The target is a LysR substrate-binding domain-containing protein from Hyphomicrobiales.

Target sequence: MTAGLSRHRLVVEADAHPNLMLRLLEPFAIHDVQPTRIRLDGPADGRIDPANLGGMRAEIAFVASHALAERLWARIDVMVPVRTSHLVSSALSEAAA

The binder is an antibody Fv, with each chain numbered straight through from its first residue. Starting VH and VL: VH: QVQLLESGGKLVKPGGSLRLSCAASGFDIGGHRMIWIRQAPGKGLEWISYIFRFEPSPIYADSLMGRFTISRDNAKNSLYLQMNSLRTEDTAVYYCARGTPEFTSDGVVLILFAHWGQGTLVTVSS VL: DIVMTQSPLSLPVTPGEPASISCRSSQSLNSSLELSLLEWYLQKPGQSPQLLIYLASKRGSGVPDRFSGSGSGTDFTLKISRVEAEDAGVYYCMQSYGKKSTFGGGTKVEIK

The two are predicted to dock like this:
Amino acid sequence: MTAGLSRHRLVVEADAHPNLMLRLLEPFAIHDVQPTRIRLDGPADGRIDPANLGGMRAEIAFVASHALAERLWARIDVMVPVRTSHLVSSALSEAAA
Amino acid sequence: QVQLLESGGKLVKPGGSLRLSCAASGFDIGGHRMIWIRQAPGKGLEWISYIFRFEPSPIYADSLMGRFTISRDNAKNSLYLQMNSLRTEDTAVYYCARGTPEFTSDGVVLILFAHWGQGTLVTVSS
Amino acid sequence: DIVMTQSPLSLPVTPGEPASISCRSSQSLNSSLELSLLEWYLQKPGQSPQLLIYLASKRGSGVPDRFSGSGSGTDFTLKISRVEAEDAGVYYCMQSYGKKSTFGGGTKVEIK
Repeated sequence: MTAGLSRHRLVVEADAHPNLMLRLLEPFAIHDVQPTRIRLDGPADGRIDPANLGGMRAEIAFVASHALAERLWARIDVMVPVRTSHLVSSALSEAAA
Repeated sequence: QVQLLESGGKLVKPGGSLRLSCAASGFDIGGHRMIWIRQAPGKGLEWISYIFRFEPSPIYADSLMGRFTISRDNAKNSLYLQMNSLRTEDTAVYYCARGTPEFTSDGVVLILFAHWGQGTLVTVSS
Repeated sequence: DIVMTQSPLSLPVTPGEPASISCRSSQSLNSSLELSLLEWYLQKPGQSPQLLIYLASKRGSGVPDRFSGSGSGTDFTLKISRVEAEDAGVYYCMQSYGKKSTFGGGTKVEIK
């Protein structure tokens, strides 16, 4: 419906792994999308429990077309450490425009 | 109008192979998550595989053990399910369904499966 | 895999009366966005399934308001306020929390 750019927030819940942050950002670099905000919350004490792997939550805010945002989402959603991921989209703020 | 039409279901012997097709009309199949679901006679629904938008690797139910391959041909606007090493437990009606991103009032974009085909029957019997 | 359990297995209903179907998951379906990733589908006799409810409580496009969903976490309910003859069929809950979606065993609603 909306033809142009929108604001997106990709919310990722994943097993904590040392290289996961880099892996999550790689698709954005490949598609020349500069995130406007990145928030990463890892395990509270930095430990990974082999019996119950510690969780990591990432939020990546960015501006893109809906089609590109869904492409980025699809690339991340299928990554092995990713348990779930959600795309949250909103129109660009008219007050900011 | 969005329509999905499965075809290719027939009687095959155990160990055989069969390719199912799902012809789509009213939309471009490459822009949507597409799935196959099956339903054994008198039983419930079982998700078996799906292919994502924009060519990430597809995923499969563990019960398939690598015997099935989902694929998409954008030029023919069709989804396929290649089934190999068929077993009697694969006897079912096979449905294809289209996943469509839907915007909620919360701004969350979800993939919803609101469009299903009519199904095609595969019978695997000696 | 997330196991989805429905009850009852069969539900005979008199037209015009309410109906209630229960669905329970083996683990919480709540996302970190506080959304319950639970859907309801209806398969009418001789037809393919159709979407009724998503996010546990939101009606799909064109779904009458006599259908309502509720619940969160592990326990969910679908209610039909006044059952009509065209509501007969098998109702399935499905979780969309995991990458591998799974369905409940189904509840057959029969019109008496």

No lab measurements went into any of this: the structures and the binding effects below are all computational predictions.

Round 1 makes two edits in the first VL loop (CDR-L1): S to N at position 31 and L to G at position 33. Together they are predicted to render the binder less sticky toward the target, so the baseline stays as it was. Neither version has a pose reliable enough to assign contacts. One possible reason is that G33 gives up all of L33's greasy side chain, while N31 just swaps one small polar residue for a larger one.

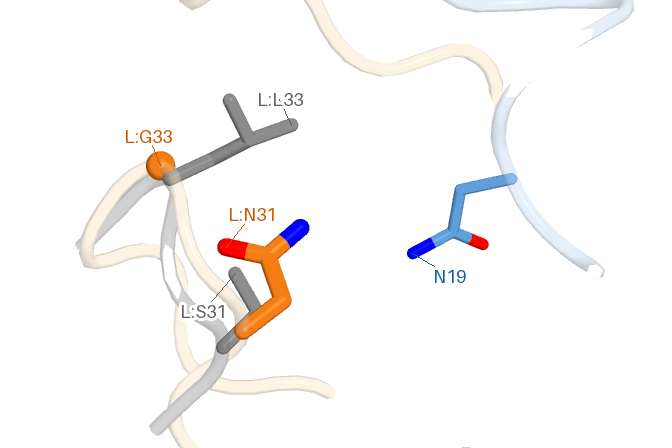
Predicted close-up of VL S to N at position 31 and L to G at position 33 near the target's N19, with the old binder laid onto the new pose; old side chains are gray, new ones orange and target residues blue. Only one of the repeated predictions is pictured each time, with dashes for its possible hydrogen bonds; a bond that most other predictions lack is treated as absent in the text.

Round 2 edits VL twice: S to F at position 31 in CDR-L1, and Y to G at position 97 in the third loop (CDR-L3). The predicted verdict on the pair is reduced binding, and the baseline is kept. Again there are no trustworthy contacts before or after. Y97 loses its whole aromatic side chain as F31 adds one in a different loop, so the new ring evidently doesn't make up for the change, though the pair can't be split.

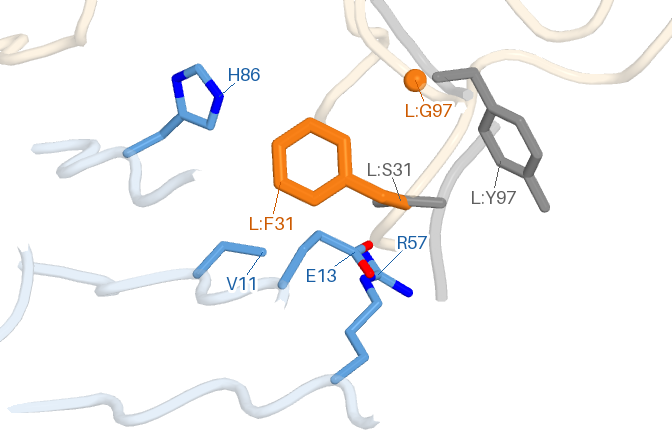
Predicted close-up of VL S to F at position 31 and Y to G at position 97, with the target's V11, E13, R57 and H86, the old binder laid onto the new pose.

Round 3 pairs L to Y at position 33 (CDR-L1) with K to R at position 99 (CDR-L3), both in VL. For this variant the predicted binding affinity declines, so neither edit is carried forward. K to R keeps the positive charge, so loss of charge can't be the explanation. L to Y adds a ring and a polar hydroxyl where there was a compact greasy side chain, which may fit less well. With no dependable pose on either side, that's only a guess.

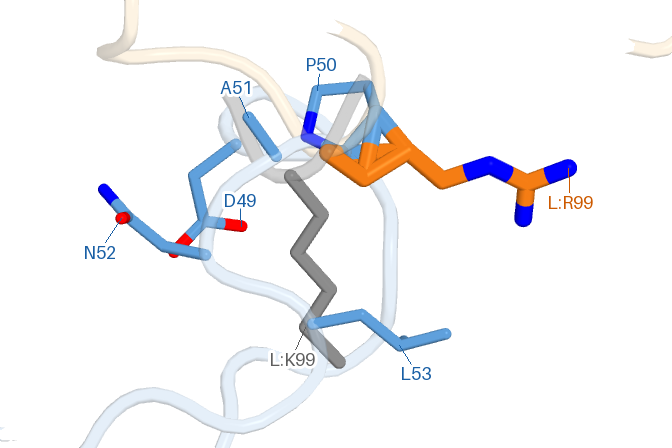
Predicted close-up of VL K to R at position 99 near the target's D49, P50, A51, N52 and L53, with the old binder laid onto the new pose.

Round 4 reaches into both chains: I to V at position 111 in the third VH loop (CDR-H3), and L to F at position 33 in CDR-L1 of VL. Due to these edits, the predicted interaction is undermined, and the baseline stands. Both swaps stay hydrophobic, so greasiness alone doesn't settle it; size and shape may matter. No contacts can be read with confidence for the old residues or the new ones.

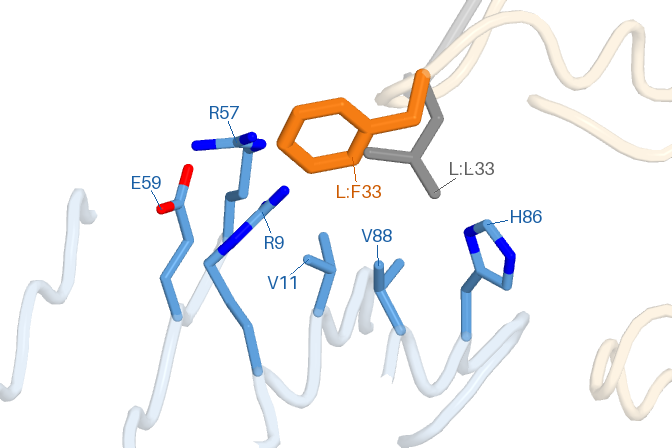
Predicted close-up of VL L to F at position 33, with the target's R9, V11, R57, E59, H86 and V88.

Round 5 tries V to I at position 108 in CDR-H3 of VH, with Y to D at position 97 in CDR-L3 of VL. If the binder takes both edits, its complex with the target is predicted to form less readily; the baseline doesn't move. The VH edit adds only a little greasy bulk. The VL edit is more drastic, trading a large aromatic side chain for a small negative one, and may be the costlier of the two. The poses are too uncertain to confirm that.

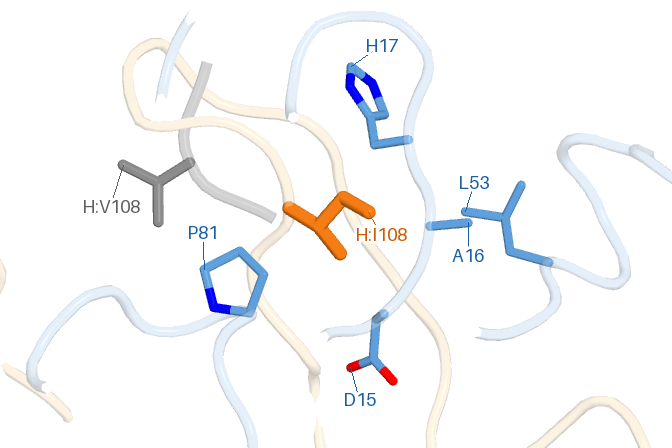
Predicted close-up of VH V to I at position 108, with the target's D15, A16, H17, L53 and P81, the old binder laid onto the new pose.

Round 6 has R to F at position 33 in the first VH loop (CDR-H1) and L to P at position 37 in CDR-L1 of VL. The pair is predicted to leave the binder less sticky toward the target, so the old residues stay. F33 removes a positive charge, and P37 puts a rigid residue into a loop, which may change its shape. Either could hurt, and no reliable contacts exist to choose between them.

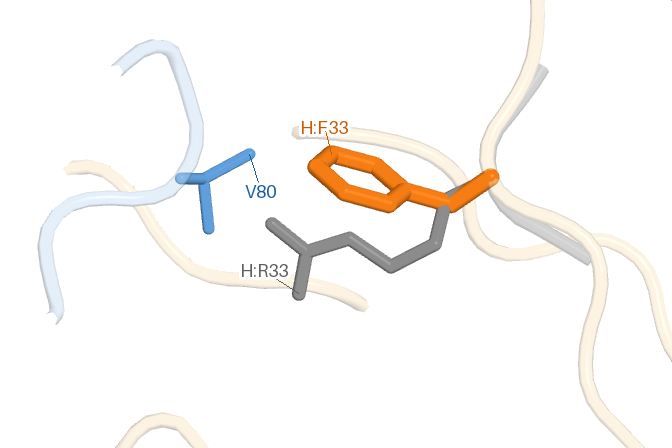
Predicted close-up of VH R to F at position 33 near the target's V80, with the old binder laid onto the new pose.

Round 7 combines R to K at position 53 in the second VH loop (CDR-H2) with K to L at position 99 in CDR-L3 of VL. The predicted verdict is reduced binding, and the baseline is unchanged. K53 keeps its positive charge but L99 loses one, along with any chance of a side-chain hydrogen bond. That loss is a reasonable suspect, though neither residue can be placed against the target with confidence.

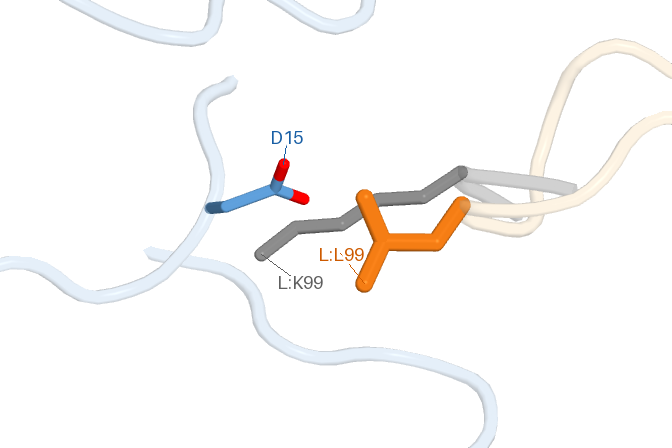
Predicted close-up of VL K to L at position 99 near the target's D15, with the old binder laid onto the new pose.

Round 8 stays in VH: R to K at position 33 in CDR-H1 and P to A at position 101 in CDR-H3. The predicted affinity declines, and both edits are dropped. R33 keeps its charge as K, so charge alone isn't an adequate account. A101 is smaller and less rigid than P101, which might matter to the loop. The contacts are undetermined before and after, so this stays open.

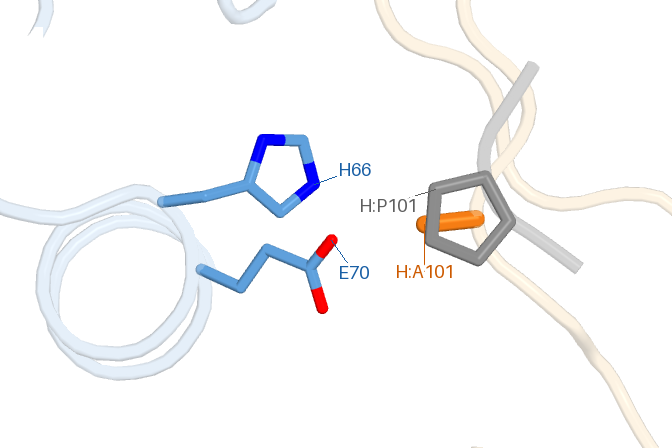
Predicted close-up of VH P to A at position 101, with the target's H66 and E70.

Round 9 is VH again: R to Q at position 33 in CDR-H1 and F to I at position 54 in CDR-H2. The predicted interaction is undermined by the pair, so the baseline holds. Q33 is polar but uncharged, and I54 is greasy but not aromatic. Each edit keeps part of the old chemistry and loses another part; which loss counts isn't visible without a firm pose.

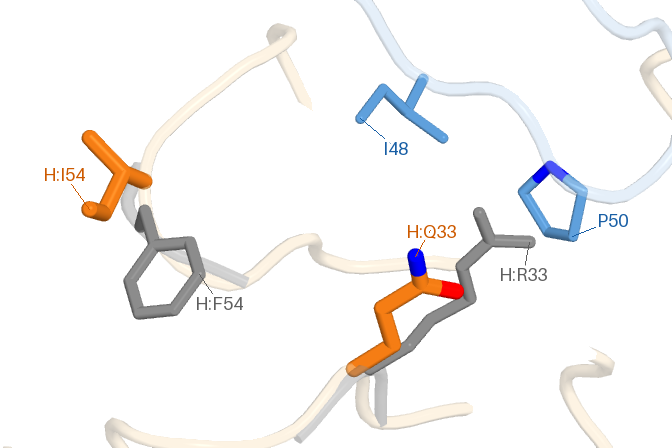
Predicted close-up of VH R to Q at position 33 and F to I at position 54, with the target's I48 and P50, the old binder laid onto the new pose.

Round 10 is all VL: L to F at position 33 in CDR-L1 and K to P at position 99 in CDR-L3. With both in place, the complex is predicted to form less readily, and neither is kept. P99 removes a long, charged side chain and stiffens the loop, while F33 makes a greasy residue bulkier. Either might contribute; there are no confident contacts to compare.

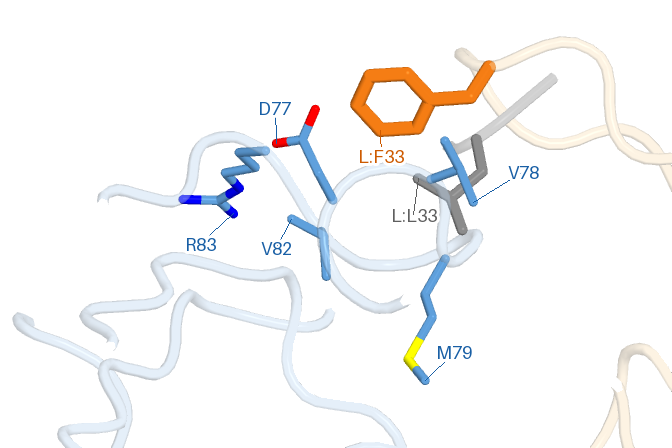
Predicted close-up of VL L to F at position 33, with the target's D77, V78, M79, V82 and R83, the old binder laid onto the new pose.

Round 11 puts Y at position 54 of VH in place of F (CDR-H2), and W at position 32 of VL in place of S (CDR-L1). This is predicted to make the binder less sticky toward the target, so the baseline stays. Y54 remains aromatic, adding only a hydroxyl. W32 is the larger change, a bulky ring system replacing a small polar residue, and crowding is a plausible cost. Neither version gives contacts worth trusting.

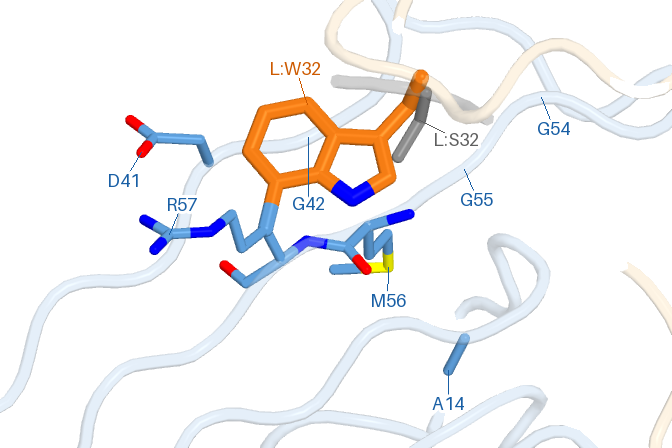
Predicted close-up of VL S to W at position 32, with the target's A14, D41, G42, G54, G55, M56 and R57, the old binder laid onto the new pose.

Round 12 edits VH twice: F to H at position 52 in CDR-H2 and F to L at position 103 in CDR-H3. The predicted verdict is greatly improved binding, and both edits go into the new baseline. The old residues had no dependable placement. Now H52 rests against the target's A74 and D77 and hydrogen-bonds to D77, while L103 makes only slight contact with H66 and S89. A polar ring beside an acidic residue probably suits this spot better than a purely greasy one, but the two edits came together, so the gain can't be pinned on H52.

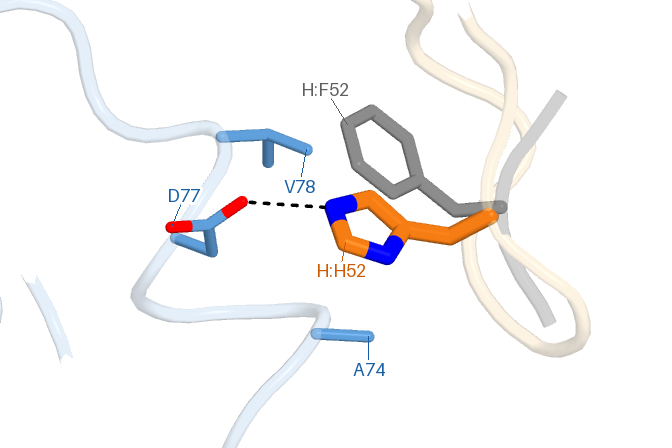
Predicted close-up of VH F to H at position 52, with the target's A74, D77 and V78.

Round 13 takes two CDR-H2 residues of VH: F to D at position 54 and I to W at position 59. The predicted affinity declines sharply, so F54 and I59 stay. In the baseline, F54 lies against the target's E70 and R71, and I59 touches V78. The variant has no reliable pose, so its contacts are unknown. D54 gives up a broad aromatic surface and brings a negative charge toward E70, a likely problem, but W59 may share the blame.

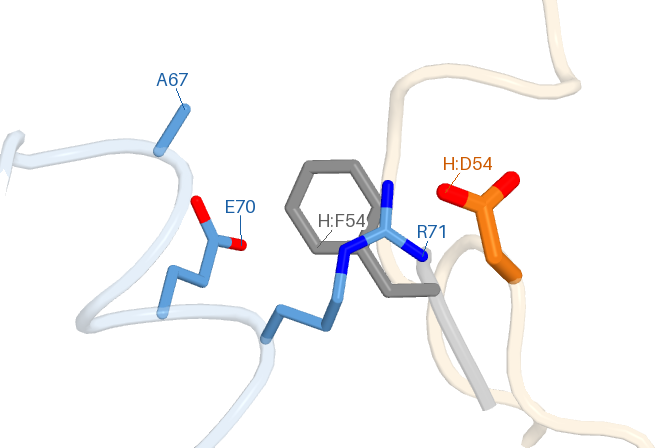
Predicted close-up of VH F to D at position 54, with the target's A67, E70 and R71, the variant laid onto the earlier design's pose.

Round 14 combines V to H at position 109 in CDR-H3 of VH with S to T at position 31 in CDR-L1 of VL. The predicted interaction is reinforced, and both edits are carried forward. V109 already packed against the target's W73 and L87, with a backbone-to-backbone hydrogen bond to L87. H109 keeps all of that, adds packing on V88 and gains a hydrogen bond to S89. VL position 31 has no steady contact before or after. The VH contacts of E55 with R75 and I111 with W73 disappear, so the gain isn't free. H109 probably helps by being both aromatic and polar, though T31 isn't ruled out.

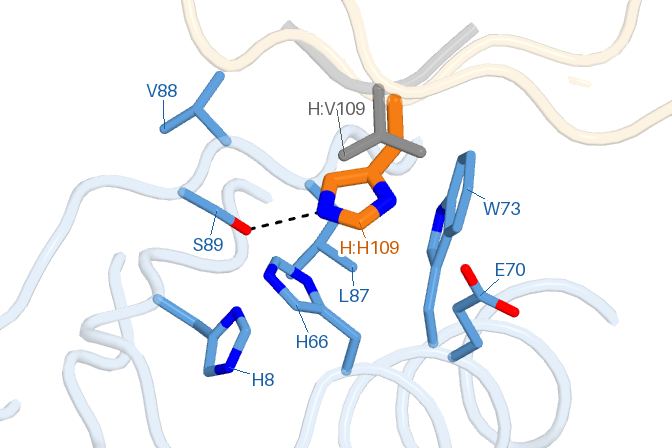
Predicted close-up of VH V to H at position 109, with the target's H8, H66, E70, W73, L87, V88 and S89.

Round 15 changes CDR-H3 of VH at two places: P to V at position 101 and L to V at position 110. With these edits the complex is predicted to form more readily, and this version becomes the baseline. P101 had no steady contact; V101 packs on the target's E70 and W73. Position 110 touches nothing steadily either way. Elsewhere in VH, R33 gains a salt bridge with D77, R53 packs on W73, and H52 moves onto V78, giving up A74 and its hydrogen bond to D77. Y50 also loses a hydrogen bond to D77. V101's new greasy contact with W73 is a plausible contributor, but V110 came with it.

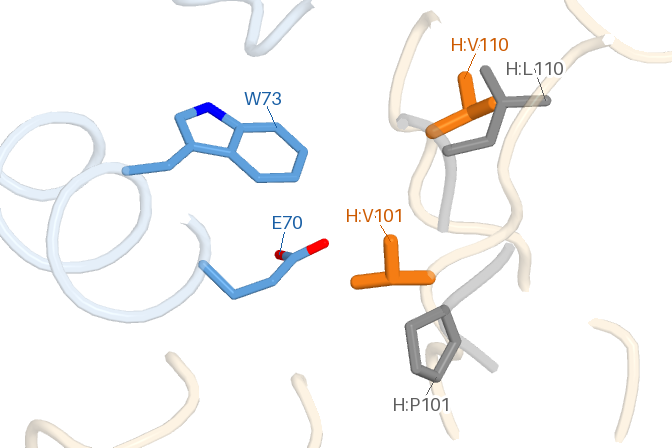
Predicted close-up of VH P to V at position 101 and L to V at position 110, with the target's E70 and W73.

Round 16 introduces F to R at position 54 in CDR-H2 of VH and S to K at position 32 in CDR-L1 of VL. The pair is predicted to make the binder far less sticky toward the target, and the baseline is retained. F54 packed on the target's R71 and A74; R54 instead sits near R71 with the same charge. S32 had packed on E13 and R57, hydrogen-bonded to both, and added a backbone hydrogen bond to E13. K32 keeps only packing on R57, another like-charge neighbor. H52 regains its D77 contacts and VL K99 picks up V82, but R53 loses W73 and A74, and V101 loses W73. Charge repulsion at both sites is the likely reason, with no way to apportion it.

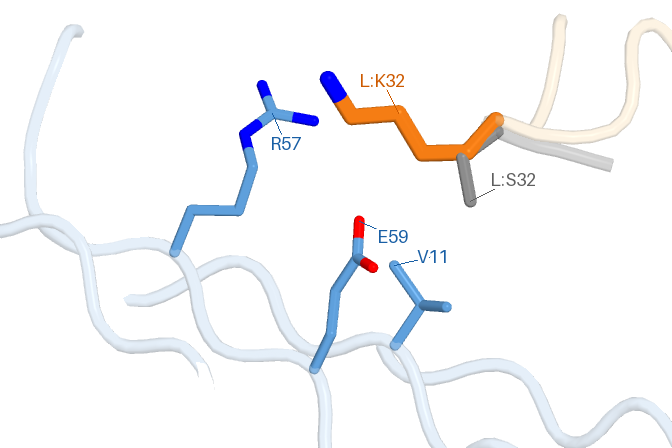
Predicted close-up of VL S to K at position 32, with the target's V11, R57 and E59, the old binder laid onto the new pose.

Round 17 is in VL: T to I at position 31 in CDR-L1 and Y to N at position 97 in CDR-L3. The predicted verdict is reduced binding, and neither edit is kept. In the current baseline, T31 packs on the target's T84 and H86 and hydrogen-bonds to H86; I31 only packs on H86. Y97's packing on T84 gives way to an N97 hydrogen bond to H86. In VH, Y50 and H52 regain hydrogen bonds to D77, and H52 packs on A74 again, but R33 loses its D77 salt bridge and R53 its packing on W73 and A74. I31 can't replace T31's side-chain hydrogen bond, which may be part of the cost.

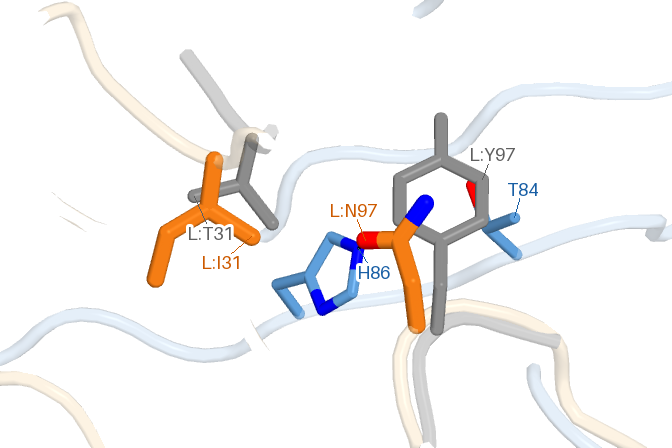
Predicted close-up of VL T to I at position 31 and Y to N at position 97, with the target's T84 and H86, the old binder laid onto the new pose.

The overall best is therefore the round 15 design, predicted to bind far better than the start. It carries H52, V101, L103, H109 and V110 in VH, and T31 in VL.

Final VH and VL: VH: QVQLLESGGKLVKPGGSLRLSCAASGFDIGGHRMIWIRQAPGKGLEWISYIHRFEPSPIYADSLMGRFTISRDNAKNSLYLQMNSLRTEDTAVYYCARGTVELTSDGVHVILFAHWGQGTLVTVSS VL: DIVMTQSPLSLPVTPGEPASISCRSSQSLNTSLELSLLEWYLQKPGQSPQLLIYLASKRGSGVPDRFSGSGSGTDFTLKISRVEAEDAGVYYCMQSYGKKSTFGGGTKVEIK

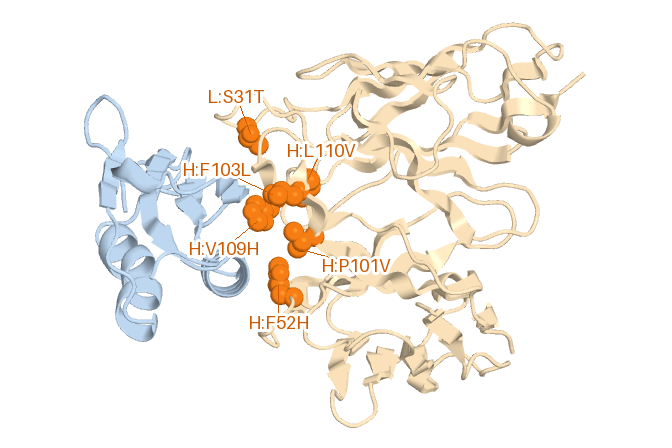
The whole predicted final complex, target in pale blue and binder in pale orange, with the side chains that differ from the start shown as orange spheres.

So what does this target seem to want? For VH, the predictions favor positive charge at positions 33 and 53, where the final model has R33 bridging to the target's D77 and R53 to E70. K was no substitute at either position in the pairs tried. Position 54 favors F against R71 and A74: I, Y, D and R all came out worse, with the two charged swaps in the heavily losing pairs. H suits position 109, where it can pack on W73 and L87 and also hydrogen-bond to E70 and S89. A modest greasy residue, V, looks good at 101 beside W73. H52 arrived with the largest gain, but its contacts shift between rounds, so hold that lesson loosely.

For VL, the predictions favor keeping S32 small and polar beside E13 and R57; W and K both lost there. T31 gets to pack and hydrogen-bond at H86. L33 sits on V11 and H86, and G, Y and F all fared worse. Y97 packs on T84, and G, D and N didn't replace it well. K99 hydrogen-bonds to the target backbone at D77, M79 and V82, and R, L and P were all in losing pairs.

What to avoid, then: extra positive charge next to R57 or R71, negative charge near E70, and trading away the aromatic residues at VH 54 or VL 97. Every round changed two residues at once, so treat these as predicted tendencies, not isolated effects.